# An antibody against the omega subunit of RNA polymerase

The target was omega, a small subunit of bacterial DNA-directed RNA polymerase. Its site was largely helical, with greasy side chains such as Ile9, Val20 and Val46 lying among the positive charges of Arg6, Lys16 and Lys28.

Target sequence: MKFRSRTEITKKIPNKYDAVMAISNRVKMLVDGKRRLIEEFDENYVKIAMEEIASGALEVEITDKEK

Starting antibody Fv: VH: EVQLVQSGAEVKKPGSSVKVSCKASGGSIYYYLINWVRQAPGQGLEWMGGIFPVLDLTNYAQKFQGRVTITADESTSTAYMELSSLRSEDTAVYFCARMDFALLLAPGIWGQGTMVTVSS VL: QSVLTQPPSASGTPGLRVTISCSGSSSFMGRNDINWYQHLPGTAPKLLIHSNNKRPSGVPDRFSGSKSGTSASLAISGLQSEDEADYYCAALDTSTVKTVFGGGTKLTVL

Computed backbone of the complex, before any changes:
Amino acid sequence: MKFRSRTEITKKIPNKYDAVMAISNRVKMLVDGKRRLIEEFDENYVKIAMEEIASGALEVEITDKEK
Amino acid sequence: EVQLVQSGAEVKKPGSSVKVSCKASGGSIYYYLINWVRQAPGQGLEWMGGIFPVLDLTNYAQKFQGRVTITADESTSTAYMELSSLRSEDTAVYFCARMDFALLLAPGIWGQGTMVTVSS
Amino acid sequence: QSVLTQPPSASGTPGLRVTISCSGSSSFMGRNDINWYQHLPGTAPKLLIHSNNKRPSGVPDRFSGSKSGTSASLAISGLQSEDEADYYCAALDTSTVKTVFGGGTKLTVL
Repeated sequence: MKFRSRTEITKKIPNKYDAVMAISNRVKMLVDGKRRLIEEFDENYVKIAMEEIASGALEVEITDKEK
Repeated sequence: EVQLVQSGAEVKKPGSSVKVSCKASGGSIYYYLINWVRQAPGQGLEWMGGIFPVLDLTNYAQKFQGRVTITADESTSTAYMELSSLRSEDTAVYFCARMDFALLLAPGIWGQGTMVTVSS
Repeated sequence: QSVLTQPPSASGTPGLRVTISCSGSSSFMGRNDINWYQHLPGTAPKLLIHSNNKRPSGVPDRFSGSKSGTSASLAISGLQSEDEADYYCAALDTSTVKTVFGGGTKLTVL
């Protein structure tokens, strides 16, 4: 599986803290049995989550819960 | 079975630096958040900072900002924590932890700890 | 001032139940999950509870966690002498990706 650079992730999610949390939330969904949004498989769900974000298959909405 | 194996105990003089290593045996650190936590004698657990290598993200506790540097070497699967300008109150056991994304970034694996003693 | 506040000590009787509290601001507790660690000095901390109330594999079911409002709680039922340890609540602050520890509670088994 060809994995995207960090630049492609931060292009979609410029705030790196938000990117960490988006990846974490998606990994939990994959572990809980939700379907992959890409055709490729890898045992490391972080790689899958990052590809889903970078490719645009996963649309991430960042909500600021406190301002 | 991933294990985090830390470098051995160190005795340091005030004003010097220490660099503690944390090697992931049987696994990788690149796709994981690696945190550093210490405990001084008679004190609680204290987060120092962390690194998420795949995003080139490094984060430090304000208390240690300017004195701590956390790095990672993917080719050796090793994270490092360097603390400079050591003081006697930096005497502590230093731990690394690999955080688990499936546990919403709770630590899944801890290193065994590294005792750093700062004495004049 | 600690972001997460724990009593400095607690005690319990073998075979009975003990709870250890952890409190924080409503905003912090509302946006962040609470984890619990068992720590014996000289050893690595052990994760007991993650995501407020979930046990990782290998943790006995006599350990349980909960969170409500500004407070989280670790409960230990069927208390055993080997449960004598320090217990920490902690959270990853999702807004900064920083880990916050409570001050710890020393549990004595009487």

Numbering runs sequentially along each chain; H: and L: mark the antibody's heavy and light chains, and target residues have no prefix. Every structure and change in binding here was computed, not measured.

## L:Gly30→Arg

Our first step was L:Gly30→Arg, and the variant was predicted to bind about as well as the start. Neither residue at this CDR-L1 position held a steady target contact, so the starting design remained the running best.

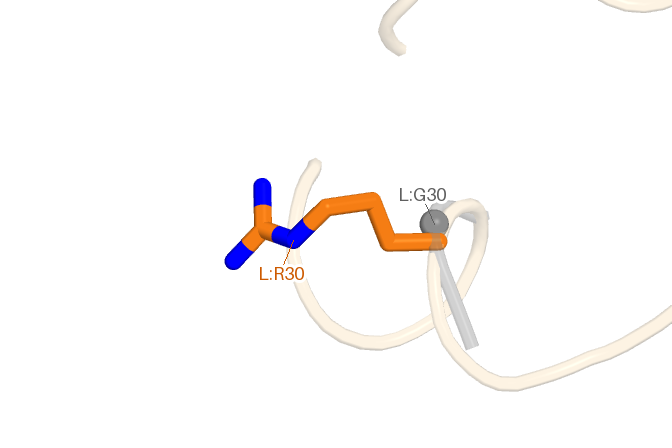
L:Gly30→Arg, with no target residue near enough to draw; close-ups show old side chains gray, new ones orange and target residues blue. Dashes in these pictures mark polar contacts in a single prediction; only those that persist from model to model count as bonds in the text.

## L:Arg31→Ile

Given L:Arg31→Ile, next door, the model expected essentially unaltered binding. Arginine had only grazed Lys65, and isoleucine found no lasting partner. That fleeting contact apparently mattered little, and the swap was dropped.

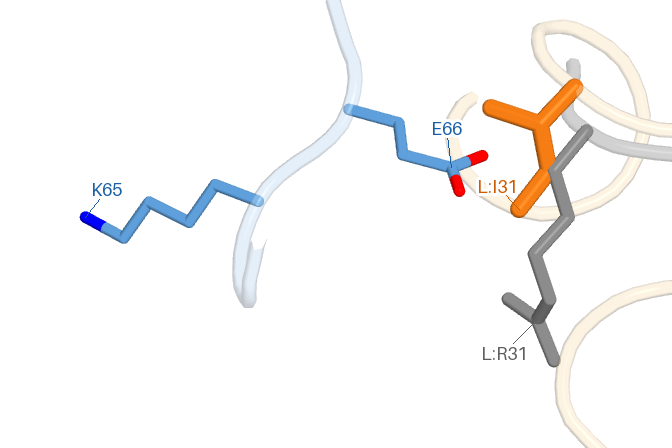
L:Arg31→Ile beside target Lys65 and Glu66.

## H:Val54→Pro, H:Leu104→Ile, L:Thr96→Asn

Together, H:Val54→Pro, H:Leu104→Ile and L:Thr96→Asn likely favored complex formation. In CDR-H2, proline kept valine's contact with Met50 and its backbone hydrogen bond to Arg6, while H:Tyr30 and the H:Pro53 backbone gained bonds to that arginine. In CDR-H3, isoleucine lay against Lys28, as leucine had. In CDR-L3, asparagine settled against Tyr17, which threonine had only brushed.

Proline may have steadied its loop, but no swap could be credited alone. All three entered the running best.

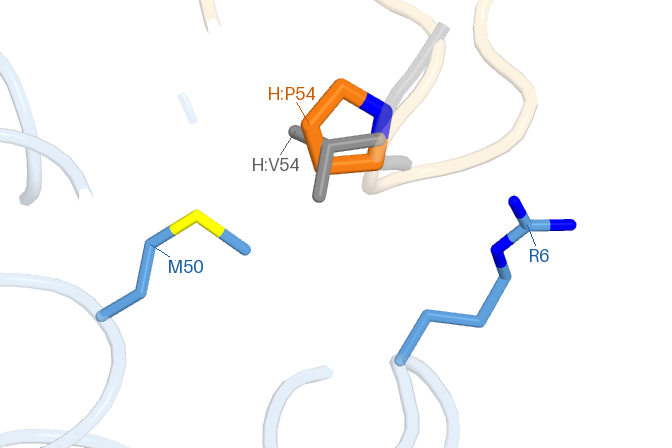
H:Val54→Pro with target Arg6 and Met50.

## H:Tyr31→Gln, H:Leu55→Met

In silico, H:Tyr31→Gln with H:Leu55→Met raised affinity. The CDR-H1 tyrosine had covered Val46, Lys47 and Met50; glutamine met Phe3, Asn44 and Val46. Leucine had touched Ile9 and Ala19, with a backbone bond to Lys16; methionine instead reached Arg6, Ile9, Val20 and Ile23, a mostly greasy pocket plausibly suited to its flexible chain.

H:Tyr30 and H:Pro54 also closed onto Phe3, although their hydrogen bonds to Arg6, and that of H:Pro53, disappeared. Better packing seemed to outweigh those losses, and both swaps were kept.

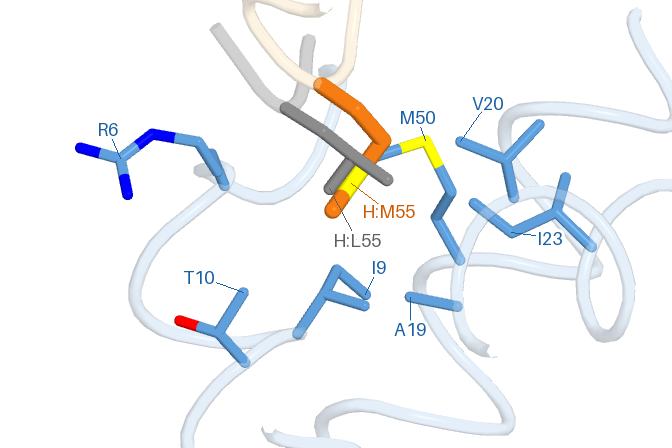
H:Leu55→Met among target Arg6, Ile9, Thr10, Ala19, Val20, Ile23 and Met50.

## H:Gln31→Tyr, H:Leu105→Gly, L:Thr94→Ser

Next came H:Gln31→Tyr, H:Leu105→Gly and L:Thr94→Ser, a variant predicted to bind more weakly than the running best. Tyrosine traded Phe3 for Lys47, and H:Tyr30 lost Phe3 too. Serine, lacking threonine's methyl group, only skimmed Met21 and Lys65, where threonine had rested on Met21. H:Leu105 had no steady contact at this stage, nor did glycine.

Backbone bonds to Arg6 and Lys16 returned, but apparently could not offset the thinner packing. Nothing was kept.

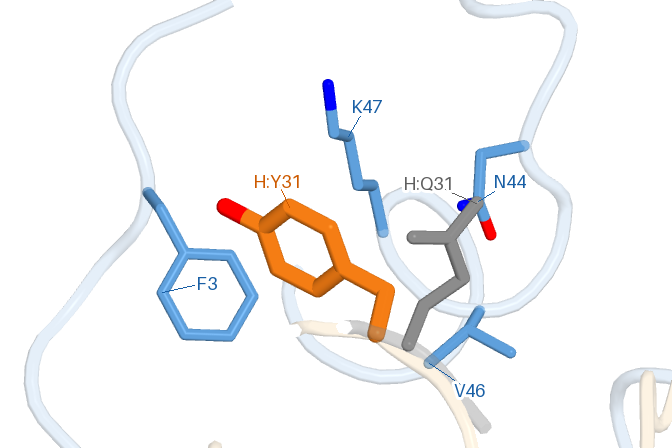
H:Gln31→Tyr with target Phe3, Asn44, Val46 and Lys47.

## H:Tyr30→Ser, H:Pro54→Val, L:Thr94→Asp

With H:Tyr30→Ser, H:Pro54→Val and L:Thr94→Asp, the model expected diminished binding. Serine gave up tyrosine's contact with Phe3, and L:Val97 slipped off Val20. Valine preserved proline's contacts with Phe3 and Met50, while aspartate still touched Met21, though a charge is a poor partner for methionine. Lost nonpolar contact was a plausible cause, and the running best stood.

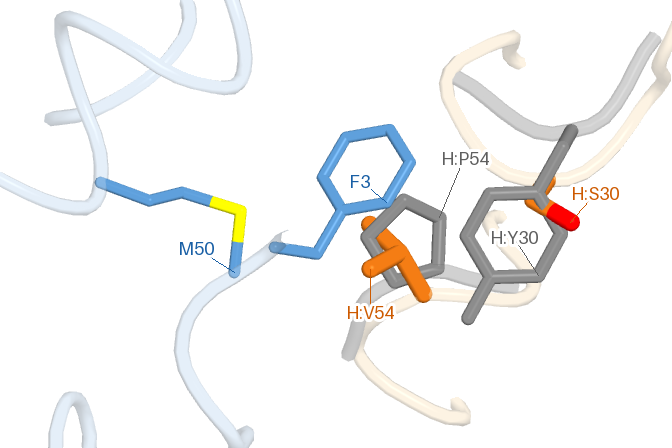
H:Pro54→Val and H:Tyr30→Ser with target Phe3 and Met50.

## H:Gln31→Tyr, H:Met55→Glu, H:Ile104→Trp

The combination of H:Gln31→Tyr, H:Met55→Glu and H:Ile104→Trp likely disfavored complex formation, and strongly. Tyrosine added Lys47 to glutamine's partners, and tryptophan lay against Asn25 and Lys28, where isoleucine had by then barely reached Lys28. Glutamate, however, lost Arg6 and Ile23 and sat among Ile9, Ala19 and Val20. Burying a charge there was probably costly, even with new hydrogen bonds elsewhere. The set was discarded.

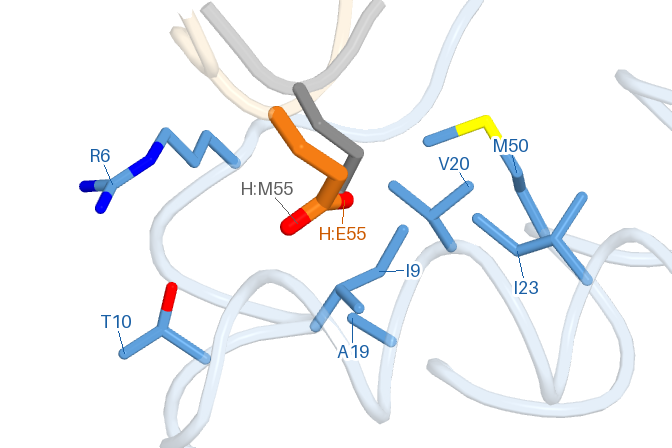
H:Met55→Glu among target Arg6, Ile9, Thr10, Ala19, Val20, Ile23 and Met50.

## L:Asn53→Ser

In silico, L:Asn53→Ser left affinity about where it was. This CDR-L2 position had no steady hold on the target with either polar side chain, and the asparagine stayed.

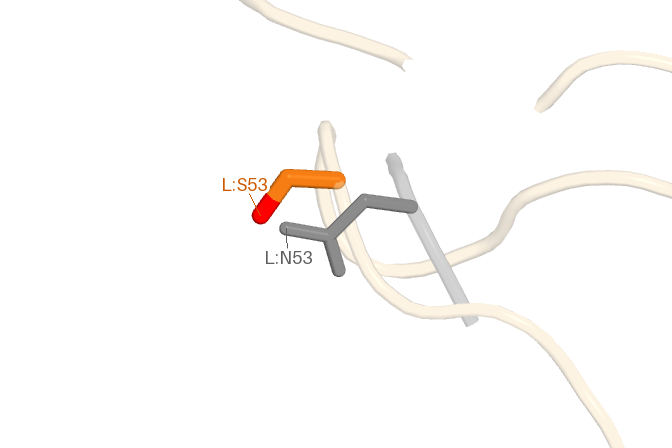
L:Asn53→Ser, with no target residue close enough to draw.

## H:Asn59→Tyr, H:Ile104→Val, L:Asn96→Asp

The variant carrying H:Asn59→Tyr, H:Ile104→Val and L:Asn96→Asp was predicted to bind far more weakly than the running best. Tyrosine and aspartate both pressed against Tyr17, which the asparagines had only grazed. Valine lost the faint Lys28 contact, and H:Asp56 came away from Arg6. Crowding at Tyr17 may have disturbed CDR-H2, but the contacts did not fully explain so large a drop. None was retained.

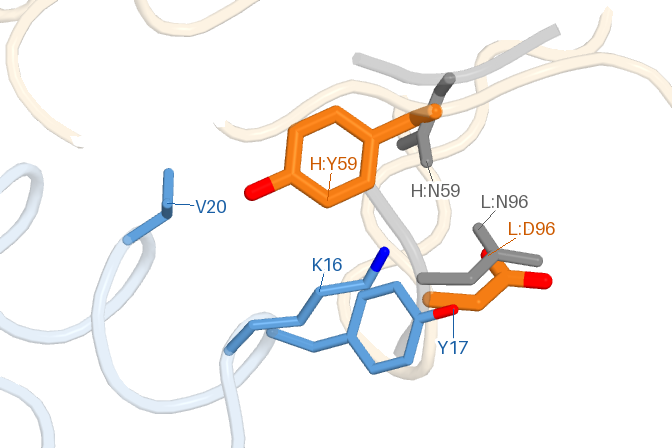
H:Asn59→Tyr and L:Asn96→Asp with target Lys16, Tyr17 and Val20.

## H:Pro54→Trp, H:Ile104→Glu, L:Asn96→Leu

Given H:Pro54→Trp, H:Ile104→Glu and L:Asn96→Leu, the model expected greatly diminished binding. Where proline had touched Phe3 and Met50, tryptophan spread across Ser5, Arg6, Ile9, Ile23 and Met50, with hydrogen bonds to Arg4 and Arg6. Glutamate brushed Val31 instead of Lys28, and leucine lost touch with Tyr17.

The whole antibody shifted: CDR-H2 gained bonds to Lys16, but H:Tyr30 left Phe3 and H:Gln31 left Asn44 and Val46. The bulky ring may have pried CDR-H1 away, and the running best stayed.

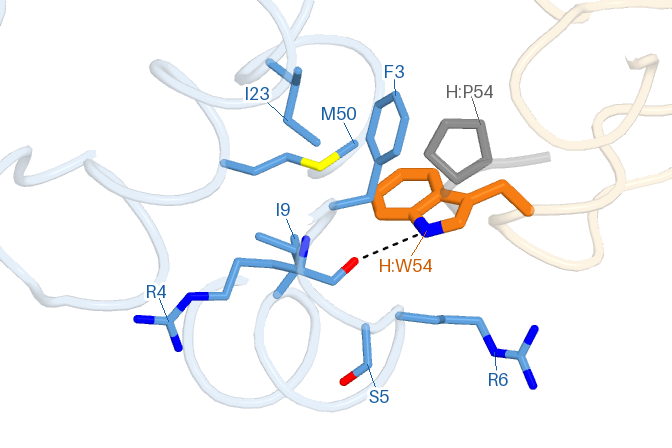
H:Pro54→Trp with target Phe3, Arg4, Ser5, Arg6, Ile9, Ile23 and Met50.

## H:Asp100→Glu

On its own, H:Asp100→Glu likely favored complex formation. Neither acid made a steady target contact, but H:Leu105, further along CDR-H3, now rested on Ser24. The extra methylene may have repositioned the loop, an indirect effect that the contacts could not confirm. This became the running best.

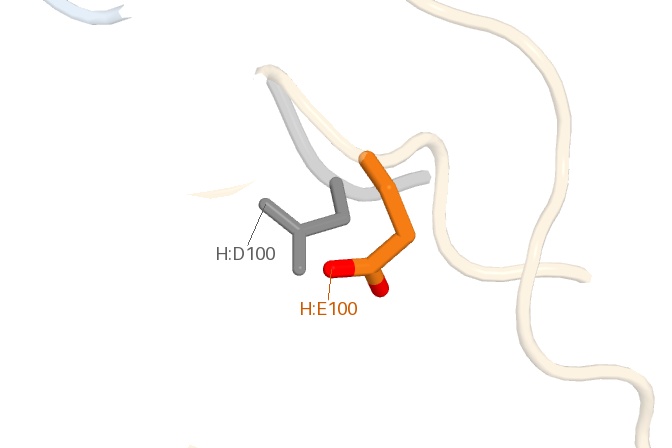
H:Asp100→Glu, with no target residue near enough to show.

## H:Leu57→Pro, H:Phe101→Tyr

In silico, H:Leu57→Pro with H:Phe101→Tyr sharply lowered affinity. Proline kept leucine's contact with Lys16 but lost Tyr17, and may have strained CDR-H2. Tyrosine retained phenylalanine's partners, Ser24, Val27 and Val46, while bringing a hydroxyl to a largely nonpolar patch. Either could have been responsible, and a new salt bridge from L:Arg31 to Glu66 did not compensate. Both were dropped.

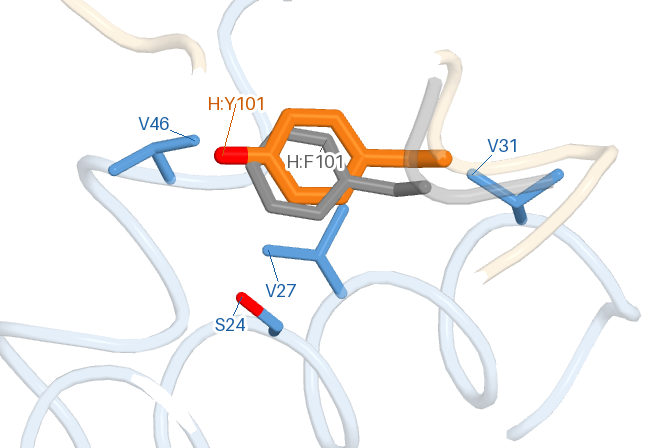
H:Phe101→Tyr with target Ser24, Val27, Val31 and Val46.

## H:Ile104→Leu, H:Leu105→Ser, L:Ser95→Tyr

Against the running best, H:Ile104→Leu, H:Leu105→Ser and L:Ser95→Tyr gave weaker predicted binding. The CDR-H3 swaps lost Lys28 at H:104 and both Met21 and Ser24 at H:105, while H:Phe101 lifted off Val27 and Val46. Where serine had skimmed Tyr17, the new tyrosine packed and hydrogen-bonded with Lys65 and Glu66. Gains on the target's tail seemed a poor exchange for that helical surface, and nothing was carried forward.

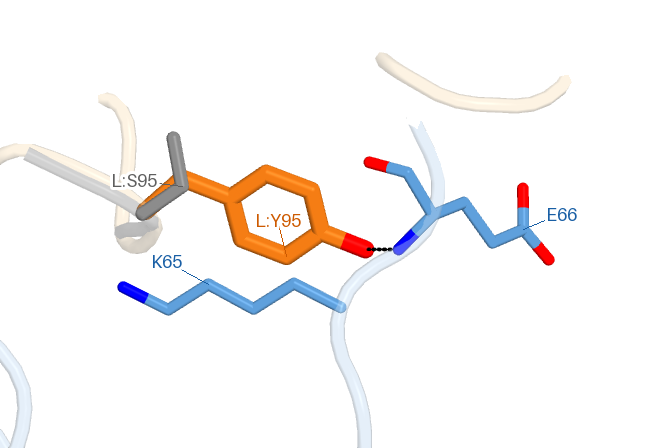
L:Ser95→Tyr with target Lys65 and Glu66.

## H:Gln31→Tyr, H:Met55→Leu, L:Asp93→Glu

For H:Gln31→Tyr, H:Met55→Leu and L:Asp93→Glu, the model expected diminished binding. Tyrosine and leucine resumed their starting contacts, giving up Phe3 and Asn44 at H:31 and Arg6, Val20 and Ile23 at H:55. H:Tyr30 and H:Pro54 also left Phe3, and H:Asp56 lost its salt bridge to Arg6, although backbone bonds to Lys16 and Ser24 returned.

Neither acid at L:93 held the target, so the result supported glutamine and methionine as a pair. They stayed.

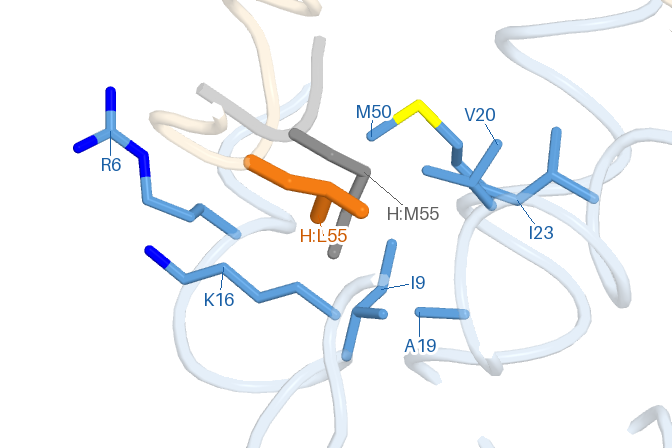
H:Met55→Leu among target Arg6, Ile9, Lys16, Ala19, Val20, Ile23 and Met50.

## H:Phe101→Tyr, L:Leu92→Gln, L:Asn96→Phe

Together, H:Phe101→Tyr, L:Leu92→Gln and L:Asn96→Phe likely disfavored complex formation by a wide margin. Tyrosine moved from Ser24, Val27 and Val46 to Val31 and Tyr45. Glutamine lost leucine's contact with Met21, while phenylalanine, like asparagine, only grazed Tyr17. H:Leu105 released Met21 and Ser24, and the Arg6 salt bridge broke. Making two greasy anchors more polar probably loosened the interface, and the set was rejected.

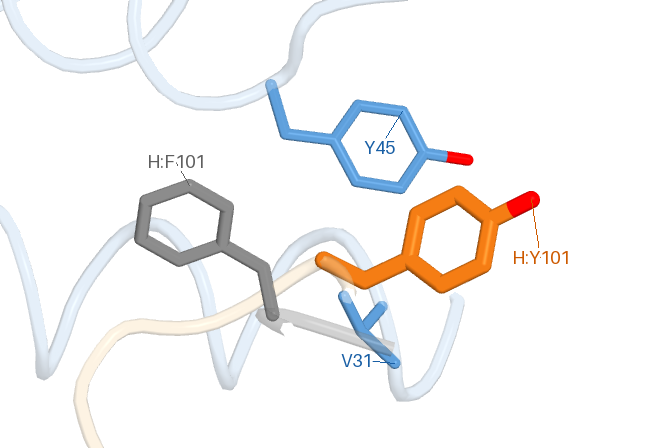
H:Phe101→Tyr with target Val31 and Tyr45, the old binder laid onto the new pose.

## What this target wants

The best design overall emerged from the H:Asp100→Glu step and also carried H:Tyr31→Gln, H:Val54→Pro, H:Leu55→Met, H:Leu104→Ile and L:Thr96→Asn. It was predicted to bind far better than the start, through a confidently modelled interface.

Final sequence: VH: EVQLVQSGAEVKKPGSSVKVSCKASGGSIYQYLINWVRQAPGQGLEWMGGIFPPMDLTNYAQKFQGRVTITADESTSTAYMELSSLRSEDTAVYFCARMEFALILAPGIWGQGTMVTVSS VL: QSVLTQPPSASGTPGLRVTISCSGSSSFMGRNDINWYQHLPGTAPKLLIHSNNKRPSGVPDRFSGSKSGTSASLAISGLQSEDEADYYCAALDTSNVKTVFGGGTKLTVL

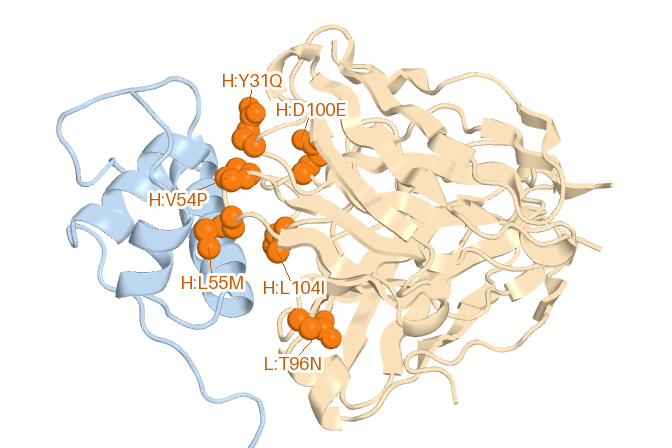
The final complex, target pale blue and antibody pale orange, with side chains that differ from the start as orange spheres.

The predictions favored nonpolar packing along the helices: flexible H:Met55 against Ile9, Val20 and Ile23, aromatic H:Phe52 on Val20 and Ile23, and H:Phe101 on Val27 and Val46. Aliphatic side chains suited H:57 at Tyr17, H:104 at Lys28, and H:105, L:92 and L:97 around Met21, where L:Thr94 also sat. At the rim, aromatic H:Tyr30, polar H:Gln31 and compact H:Pro54 enclosed Phe3, and acidic H:Asp56 paired with Arg6. Glutamate was preferred to aspartate at H:100 without itself holding the target.

The predictions argued against charge at H:55, great bulk at H:54, a hydroxyl at H:101 and trading core packing for peripheral hydrogen bonds, though each warning came from swaps made in combination.